# Editing a nanobody against a Streptomyces DUF4873 domain-containing protein

The binder, a nanobody, covers a surface made mostly of β-strands on a DUF4873 domain-containing protein from Streptomyces. Valine, alanine, proline and tyrosine side chains lie there alongside threonines, arginines and acidic residues. All structures and binding outcomes described here are predicted by computation rather than measured.

Target sequence: MSQLPTPPVPAPSEPHDEGYTGPATLVVRAAGDSTAEFTVEAVLRGHFQPIDGRYHWYGRLAAHPELSELLAGKRTPAVLYTPEGEARGDLSDPDPWNRYRIDGTSRPPFRLQQALNTD

Starting binder: AVQLQASGGGFVQPGGSLRLSCAASGFTSSILKMGWFRQAPGKEREFVSAITLAVGRTYYADSVKGRFTISRDNSKNTVYLQMNSLRAEDTATYYCAAEVLTDSPELTFQYWGQGTQVTVSS

Co-folded model of the target and the binder:
């Protein structure tokens, strides 16, 4: 498969480079109190922040024209489902490629890296 | 008016089966998750099972895993709990609950039904 030009990615962090890259289902409130569902590609990271005692997770969703039209740049609550879990977050701050940021403070929508052995 | 209508409870012998239903109506916000909790007299309410309506992911308390199966019918805004291999310890009032997407950062069940009684007699 050809590689598309991509925006700059953050440098990987050490040693808590937990995350998820891959497909996800995004559920967002739509007009008229319905929901809209989108299949998106997500790049997520996270870390536990000792100062507030919470896990912080964040990342970007690949551009999706219908999603961008619905959000219209507004900070919007959403639920993100990956094969590894789900979590509620907020969509905000689209970049020049119309990739929305998503972030939350909760157990993340992915497996935590501490379980590296088979269980 | 928002309503969760639970039904399907009843009296059954140990080892028997029941199927609970919960129909949701009157919701103006989309439901993210529906599930079941139960409470026996003198005990705390406990989680039983839940299903995410968007993706169909299911959750079970350890005490019911392998015996109970939750399912959904989104066309009817209804979830079902198939309860097999019932035991006396499953005797309780079973409550349907729904979680909707809000501006709050917490995911929690905000809406509750009236409950349906399940009695497993030895």
């Amino acid at each position: 498969m050809s590689q598309l030009p991509t925006p700059p990615v953050p440098a990987p962090s050490e040693p808590h480079d937990e995350g998820y890259t891959g497909p996800a289902t995004l559920v967002v409130r739509a007009a008229g109190d319905s929901t809209a569902e989108f299949t998106v590609e997500a790049v997520l990271r996270g870390h536990f922040q000792p100062i507030d005692g919470r896990y912080h997770w964040y990342g970007r969703l690949a551009a999706h024209p219908e999603l961008s039209e619905l959000l219209a740049g507004k900070r919007t609550p959403a639920v993100l489902y990956t094969p590894e879990g789900e979590a509620r977050g907020d969509l905000s701050d689209p970049d020049p490629w119309n990739r929305y940021r998503i972030d939350g403070t909760s157990r993340p929508p992915f497996r935590l890296q501490q379980a590296l052995n088979t269980d | 008016a928002v309503q969760l209508q639970a039904s399907g409870g009843g009296f059954v012998q140990p080892g028997g089966s029941l199927r609970l239903s919960c129909a949701a109506s009157g919701f103006t916000s989309s439901i993210l998750k529906m599930g079941w909790f139960r409470q026996a007299p003198g005990k705390e309410r406990e989680f039983v099972s839940a299903i995410t309506l968007a993706v169909g992911r299911t959750y079970y308390a350890d005490s019911v895993k392998g015996r109970f199966t939750i399912s959904r019918d989104n066309s009817k805004n209804t979830v079902y709990l198939q309860m097999n291999s019932l035991r006396a310890e499953d005797t309780a009032t079973y409550y349907c609950a729904a979680e909707v997407l809000t501006d709050s950062p917490e995911l929690t069940f905000q809406y509750w039904g009236q409950g349906t009684q399940v009695t497993v007699s030895s």

Numbering runs sequentially along each chain and follows no antibody scheme.

In the starting binder's CDR1, T28, S30 and L32 rest against target D33, T35 and V79, respectively, and K33 pairs with target E86. In CDR2, T52, A54 and V55 gather around target Y81, while R57 and Y59 engage target E86. In CDR3, L101 meets target R29 and P77, and the backbone of residues 102 to 104 hydrogen-bonds to target R88. Each step edits the current lead, the best design up to that point.

## Step 1: S29E and L107W

With S29E and L107W, the predicted association with the target deteriorates. Binder S29 only grazes target R29 and D33, whereas binder L107 lies against target R88. The variant has no reliable pose, so the cost cannot be traced to either the added charge or the bulky indole. The starting design remains the current lead.

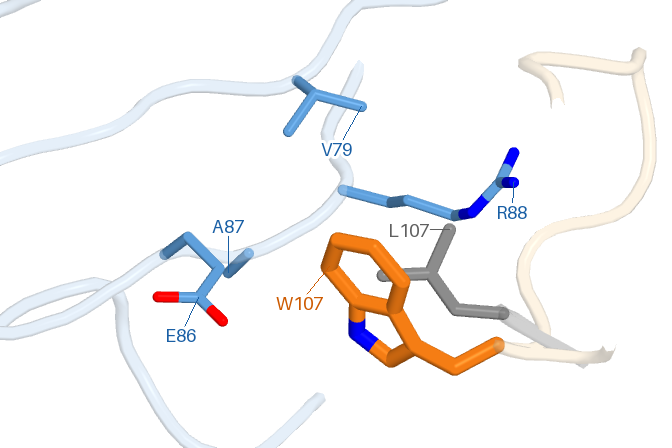
Close-up of L107W near target V79, E86, A87 and R88, with the old side chain in gray, the new one in orange and target residues in blue. These views use one predicted model apiece and draw its polar contacts as dashes; the text follows the consensus of the predictions, so the two can differ.

## Step 2: L101F

Due to L101F, the modelled interaction is undermined. Binder L101 touches target P77 and hydrogen-bonds through its backbone to target R29. Phenylalanine keeps these contacts and spreads onto target V27, A78 and V79, but binder S104 and L107 lose their hold on target R88. The ring may fit only by displacing the rest of CDR3, and the edit is dropped.

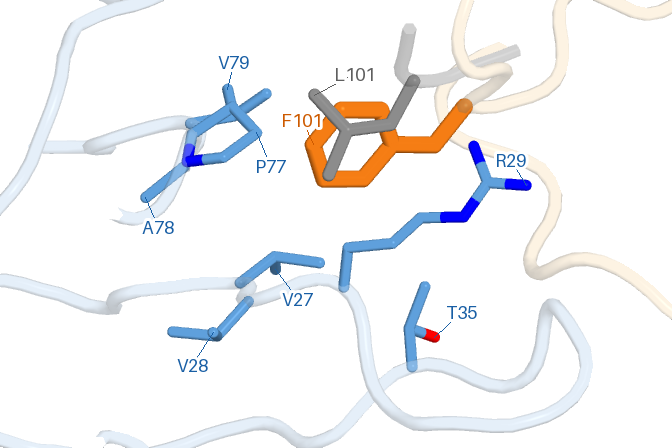
L101F among target V27, R29, P77, A78 and V79.

## Step 3: L101Y

If L101Y is made, predicted binding goes down sharply. Leucine sits by target R29 and P77, but the tyrosine variant cannot be placed with confidence. A larger ring with a polar tip plausibly fits this site poorly. The current lead keeps L101.

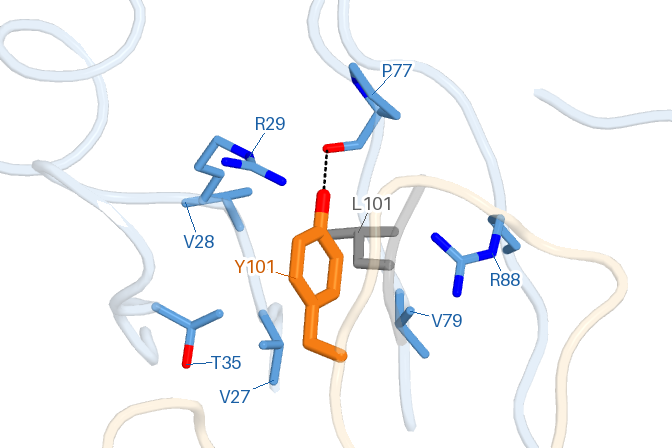
L101Y beside target V27, R29, P77, V79 and R88.

## Step 4: S30Y and R57Y

S30Y with R57Y appears highly detrimental to predicted binding. Binder S30 hydrogen-bonds to the backbone of target T35. Binder R57 bonds to the backbone of target T82 and G85 and forms a salt bridge with target E86. Tyrosine cannot supply arginine's charge and is far bulkier than serine, so either edit could be responsible. No dependable pose emerges, and neither is kept.

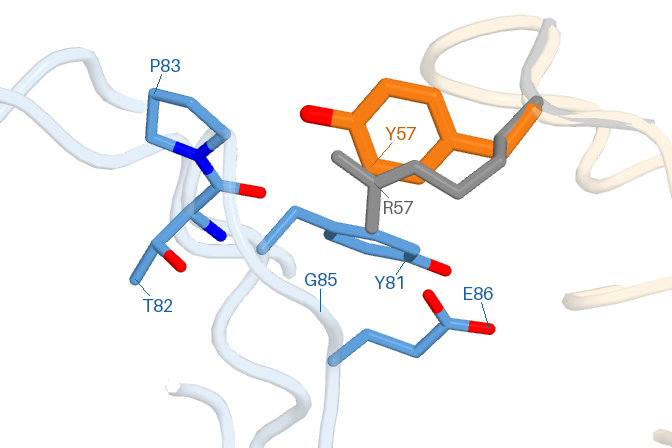
R57Y, with the variant laid onto the earlier design's pose, near target Y81, T82, P83, G85 and E86.

## Step 5: A54F and T102V

Together, A54F and T102V are predicted to make the nanobody bind the target better. Binder A54 reaches only target Y81, whereas phenylalanine also covers target V27 and E37, apparently filling space that a methyl group leaves open. Binder V102 preserves threonine's backbone hydrogen bond to target R88.

Elsewhere, binder L101 gains packing against target R29 and A78. Binder K33 loses its salt bridge with target E86, and binder V55 and L107 come away from target T25 and R88, respectively. This step alone cannot divide the credit between the edits. Both enter the current lead.

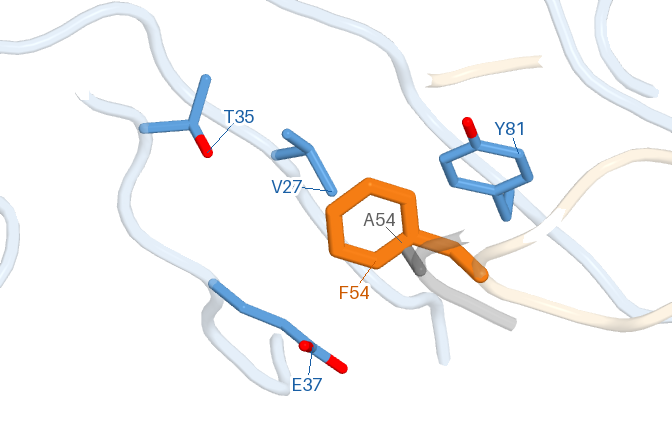
A54F with target V27, T35, E37 and Y81.

## Step 6: S30P and L101P

With S30P and L101P, the modelled association deteriorates severely. In the current lead, S30 hydrogen-bonds to target T35, and L101 nestles against target V28, R29, P77 and A78. Proline removes the backbone NH and restricts loop geometry, which could distort either CDR, although the variant's pose is too uncertain to show this. Both edits are discarded.

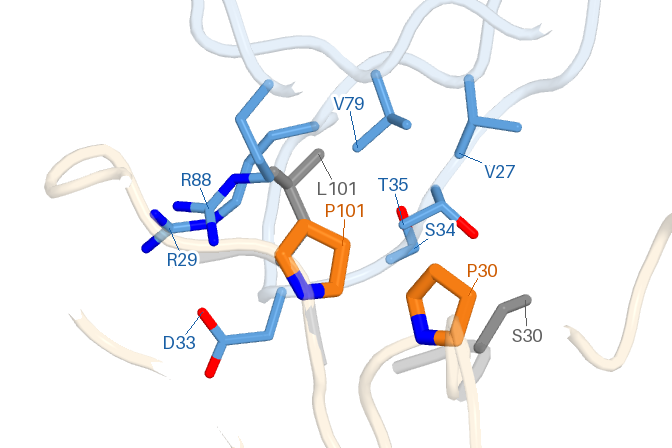
L101P and S30P, with the variant laid onto the earlier design's pose, near target V27, R29, T35, V79 and R88.

## Step 7: F54A

Due to F54A, the predicted interaction is greatly undermined. Alanine retains contact with target Y81 but gives up target V27 and E37. Binder L101 also leaves target V28, and the return of binder L107 to target R88 does not compensate. Because binder V102 is still present, this reversal isolates the value of the phenyl ring, which stays in the current lead.

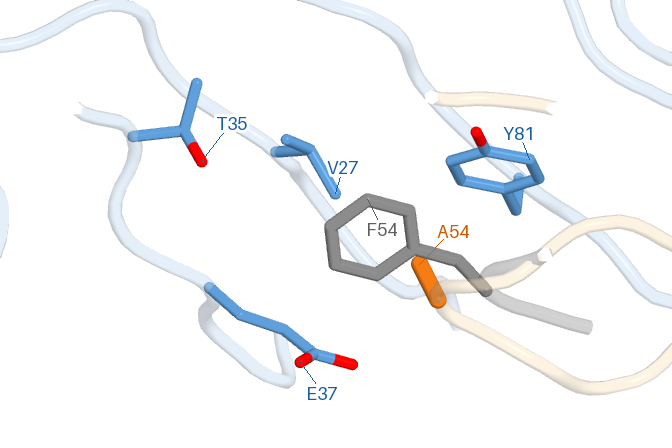
F54A with target V27, T35, E37 and Y81.

## Step 8: S104N

If S104N is made, computed binding goes up. Binder S104 hydrogen-bonds through its backbone to target R88, while asparagine makes only glancing contact with that residue. The contacts do not explain the gain, though an effect on the shape of CDR3 is possible. N104 joins F54 and V102 in the current lead.

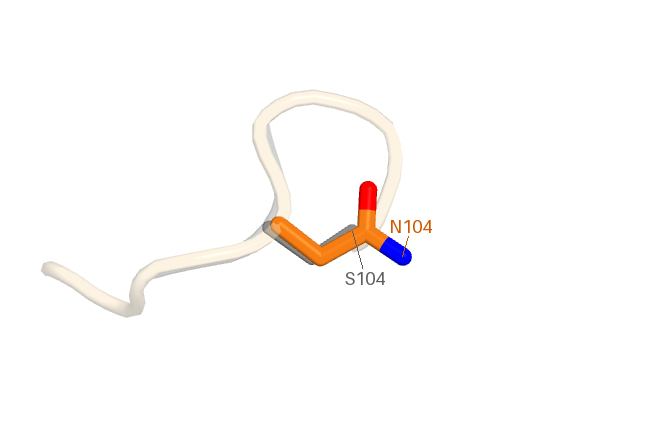
S104N, with no target residue close enough to be drawn.

## Step 9: S29G and L32D

S29G with L32D appears strongly detrimental to modelled binding. Binder S29 lies against target D33 and binder L32 against target V79, and the variant finds no trustworthy pose. Placing a carboxylate against valine is a likely penalty, since the charge would shed water without gaining a partner. The glycine may also contribute, and both edits are rejected.

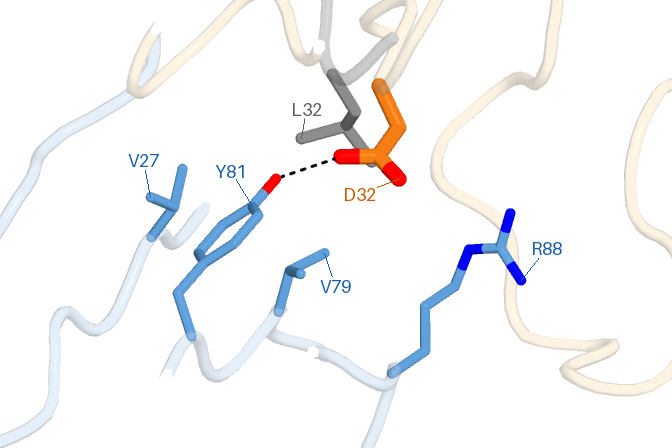
L32D near target V27, V79, Y81 and R88.

## Step 10: S30M and F54I

S30M and F54I are predicted to make the nanobody bind the target worse. Binder M30 reaches target V27 and bonds to target T35 through its backbone in place of serine's hydroxyl. Binder I54 holds target V27 and Y81 but no longer reaches target E37. Binder T28 and S29 also lose target D33, and binder T52 loses target Y81. The branched isoleucine may cover this patch less well than a flat ring, but its effect is not isolated. The current lead is unchanged.

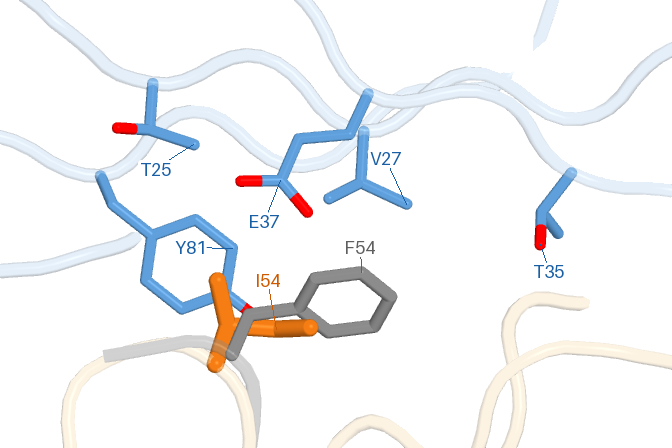
F54I with target T25, V27, T35, E37 and Y81.

## Step 11: F54M and R57L

With F54M and R57L, the computed association deteriorates greatly. Binder F54 spans target V27, E37 and Y81, while binder R57 bonds to the backbone of target T82, P83 and G85 and pairs with target E86. Methionine gives up the ring, and a leucine side chain can make none of those polar contacts. The variant cannot be positioned reliably, and neither edit is carried forward.

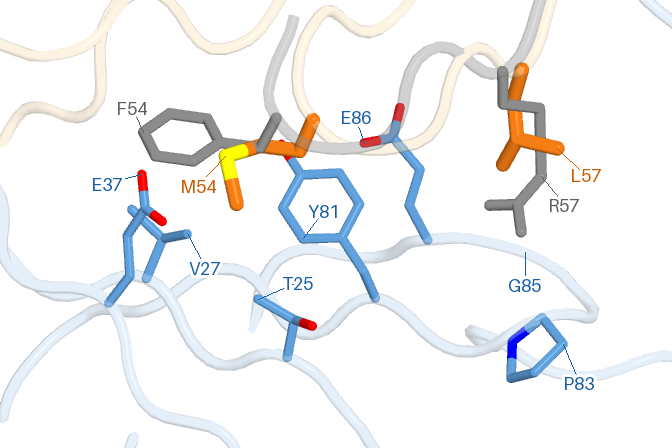
R57L and F54M near target V27, E37, Y81, P83, G85 and E86.

## Step 12: V102T

Due to V102T, the predicted interaction is undermined. Both residues hydrogen-bond to target R88 through the backbone, so the direct contact does not explain the difference. The losses lie elsewhere: binder T28 and S29 release target D33, and binder Y59 stops packing against target E86. Threonine resembles valine in shape, so the nonpolar side chain may help seat the loop. The current lead keeps V102, whose benefit this reversal isolates.

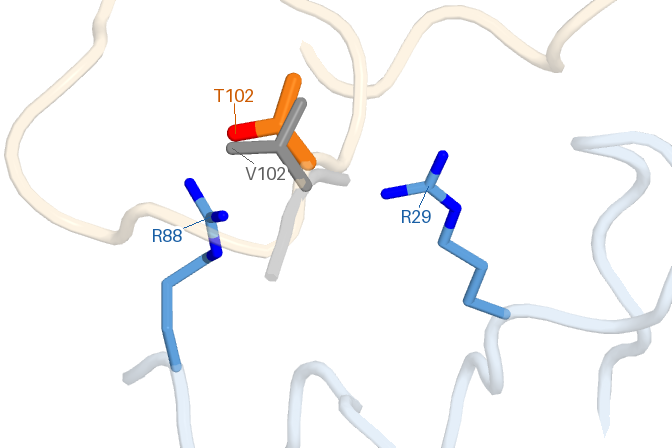
V102T beside target R29 and R88.

## Step 13: Q110D

If Q110D is made, predicted binding drops steeply. Neither glutamine nor aspartate makes a lasting target contact from this CDR3 position. Even so, binder T28 and S29 lose target D33, and binder F54 loses target E37. The effect is presumably indirect, perhaps through loop conformation or the added negative charge, and the contacts leave its size unexplained. Binder Q110 is retained.

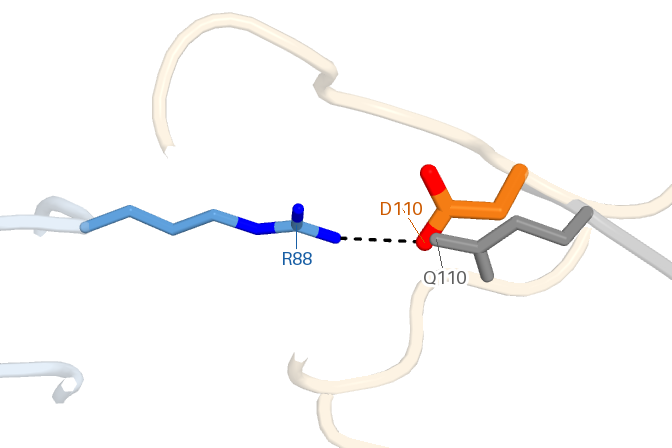
Q110D shown with target R88.

## Step 14: L101Y

L101Y, now made alongside binder F54, V102 and N104, appears highly detrimental to computed binding. Tyrosine trades leucine's packing on target V28 and P77 for target V27, T35 and V79, and hydrogen-bonds to the backbone of target P77 and A78. Binder E99 gains a salt bridge with target R88, but binder D103 loses its backbone bond to that arginine, and binder S29 leaves target D33. The new bonds may not repay the cost of accommodating the ring and stripping water from its hydroxyl. Leucine stays.

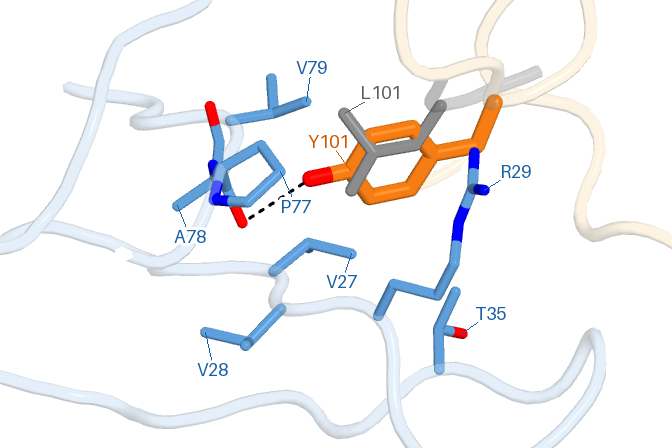
L101Y among target V27, R29, T35, P77, A78 and V79.

## Step 15: S30G

S30G is predicted to make the nanobody bind the target better. Serine touches and hydrogen-bonds to target T35, whereas glycine bonds to it through the backbone alone. Binder T28 and S29 lose their contacts with target D33, which suggests that these are dispensable. Glycine's small size and flexibility may let CDR1 settle more comfortably against the target strand. G30 enters the current lead.

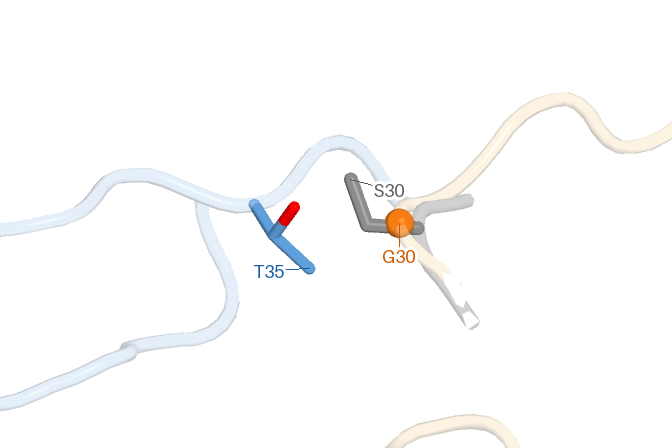
S30G beside target T35.

## Step 16: V102T and N104S

With V102T and N104S, the modelled association deteriorates. Binder residue 102 keeps its backbone bond to target R88, and residue 104 only brushes that arginine before and after. The visible loss is a salt bridge that E106 of the current lead makes with target R54. This fits an indirect role in arranging CDR3 for one or both positions. Binder V102 and N104 remain.

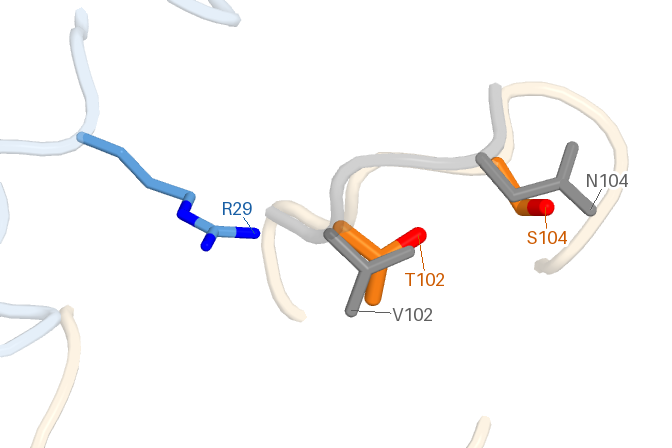
V102T and N104S shown with target R29.

## Step 17: F54M

Due to F54M, the computed interaction is severely undermined. Methionine touches target V27, E37 and Y81 just as phenylalanine does. Binder S29 gains a hydrogen bond to the backbone of target D33, while binder E106 loses its salt bridge with target R54. The local contacts do not account for so large a drop, but a rigid, flat ring may fit the same partners more closely than a flexible chain. Binder F54 is kept.

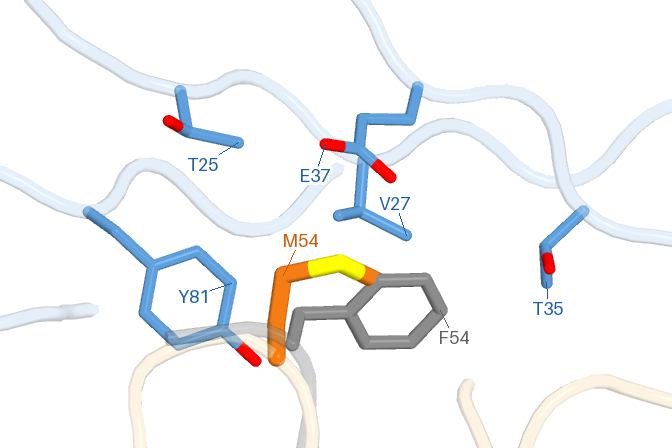
F54M with target T25, V27, T35, E37 and Y81.

## Step 18: L101Y

If L101Y is made in the current lead, which now carries G30, predicted binding falls sharply. Tyrosine reaches target V79 and bonds to the backbone of target A78, but gives up target V28 and P77. Losses extend across the CDRs: binder G30 loses its bond to target T35, binder R57 its bond to target G85, and binder E106 its salt bridge with target R54. The larger residue may shift the whole binder, and the edit is not adopted.

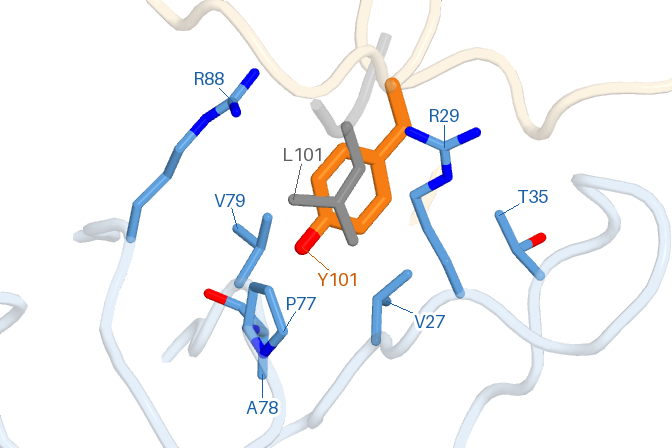
L101Y among target R29, T35, P77, A78, V79 and R88.

## The resulting design

The best design is the one from step 15, carrying S30G, A54F, T102V and S104N. It is predicted to bind far better than the starting nanobody, and its interface is modelled with confidence.

Final binder: AVQLQASGGGFVQPGGSLRLSCAASGFTSGILKMGWFRQAPGKEREFVSAITLFVGRTYYADSVKGRFTISRDNSKNTVYLQMNSLRAEDTATYYCAAEVLVDNPELTFQYWGQGTQVTVSS

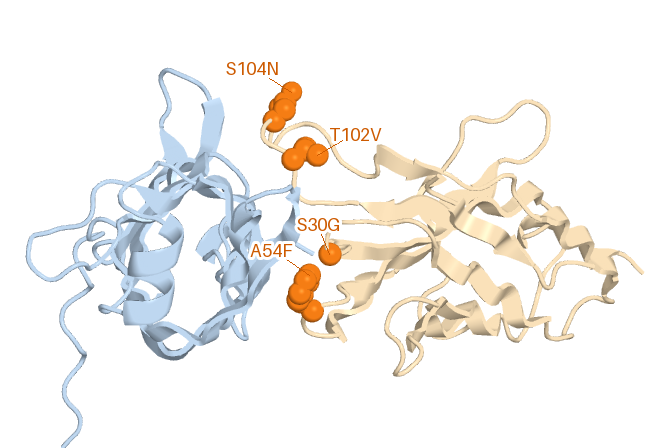
The whole final complex, with the target in pale blue, the binder in pale orange and the side chains that differ from the start as orange spheres.

## What this target wants from a binder

The predictions favor hydrophobic side chains matched in shape to their sites. Binder position 54 does best with phenylalanine across target V27, E37 and Y81, supported by binder T52 and V55 on that tyrosine. Position 101 does best with leucine against target V28, R29, P77, A78 and R88. Binder L32 covers target V79, although its role is tested only in a paired edit.

The favored polar contacts include binder R57 and Y59 on target E86, with the arginine also bonding to the backbone of target T82, P83 and G85. The evidence for keeping it likewise comes from paired edits. In CDR3, the backbone of binder V102 and D103 holds target R88, while binder D103 and E106 pair with target R29 and R54, respectively. The models also prefer glycine at binder position 30 beside target T35, valine at 102 and asparagine at 104, possibly for their effects on loop shape.

The predictions disfavor alanine or methionine at binder position 54, aromatic rings at 101, especially tyrosine, and aspartate at 110. Combinations that put proline at 30 and 101, place a charge at 32 or remove the arginine at 57 also fare badly. Extra contacts at a single position do not ensure better predicted binding, particularly when they come at the expense of the surrounding loops.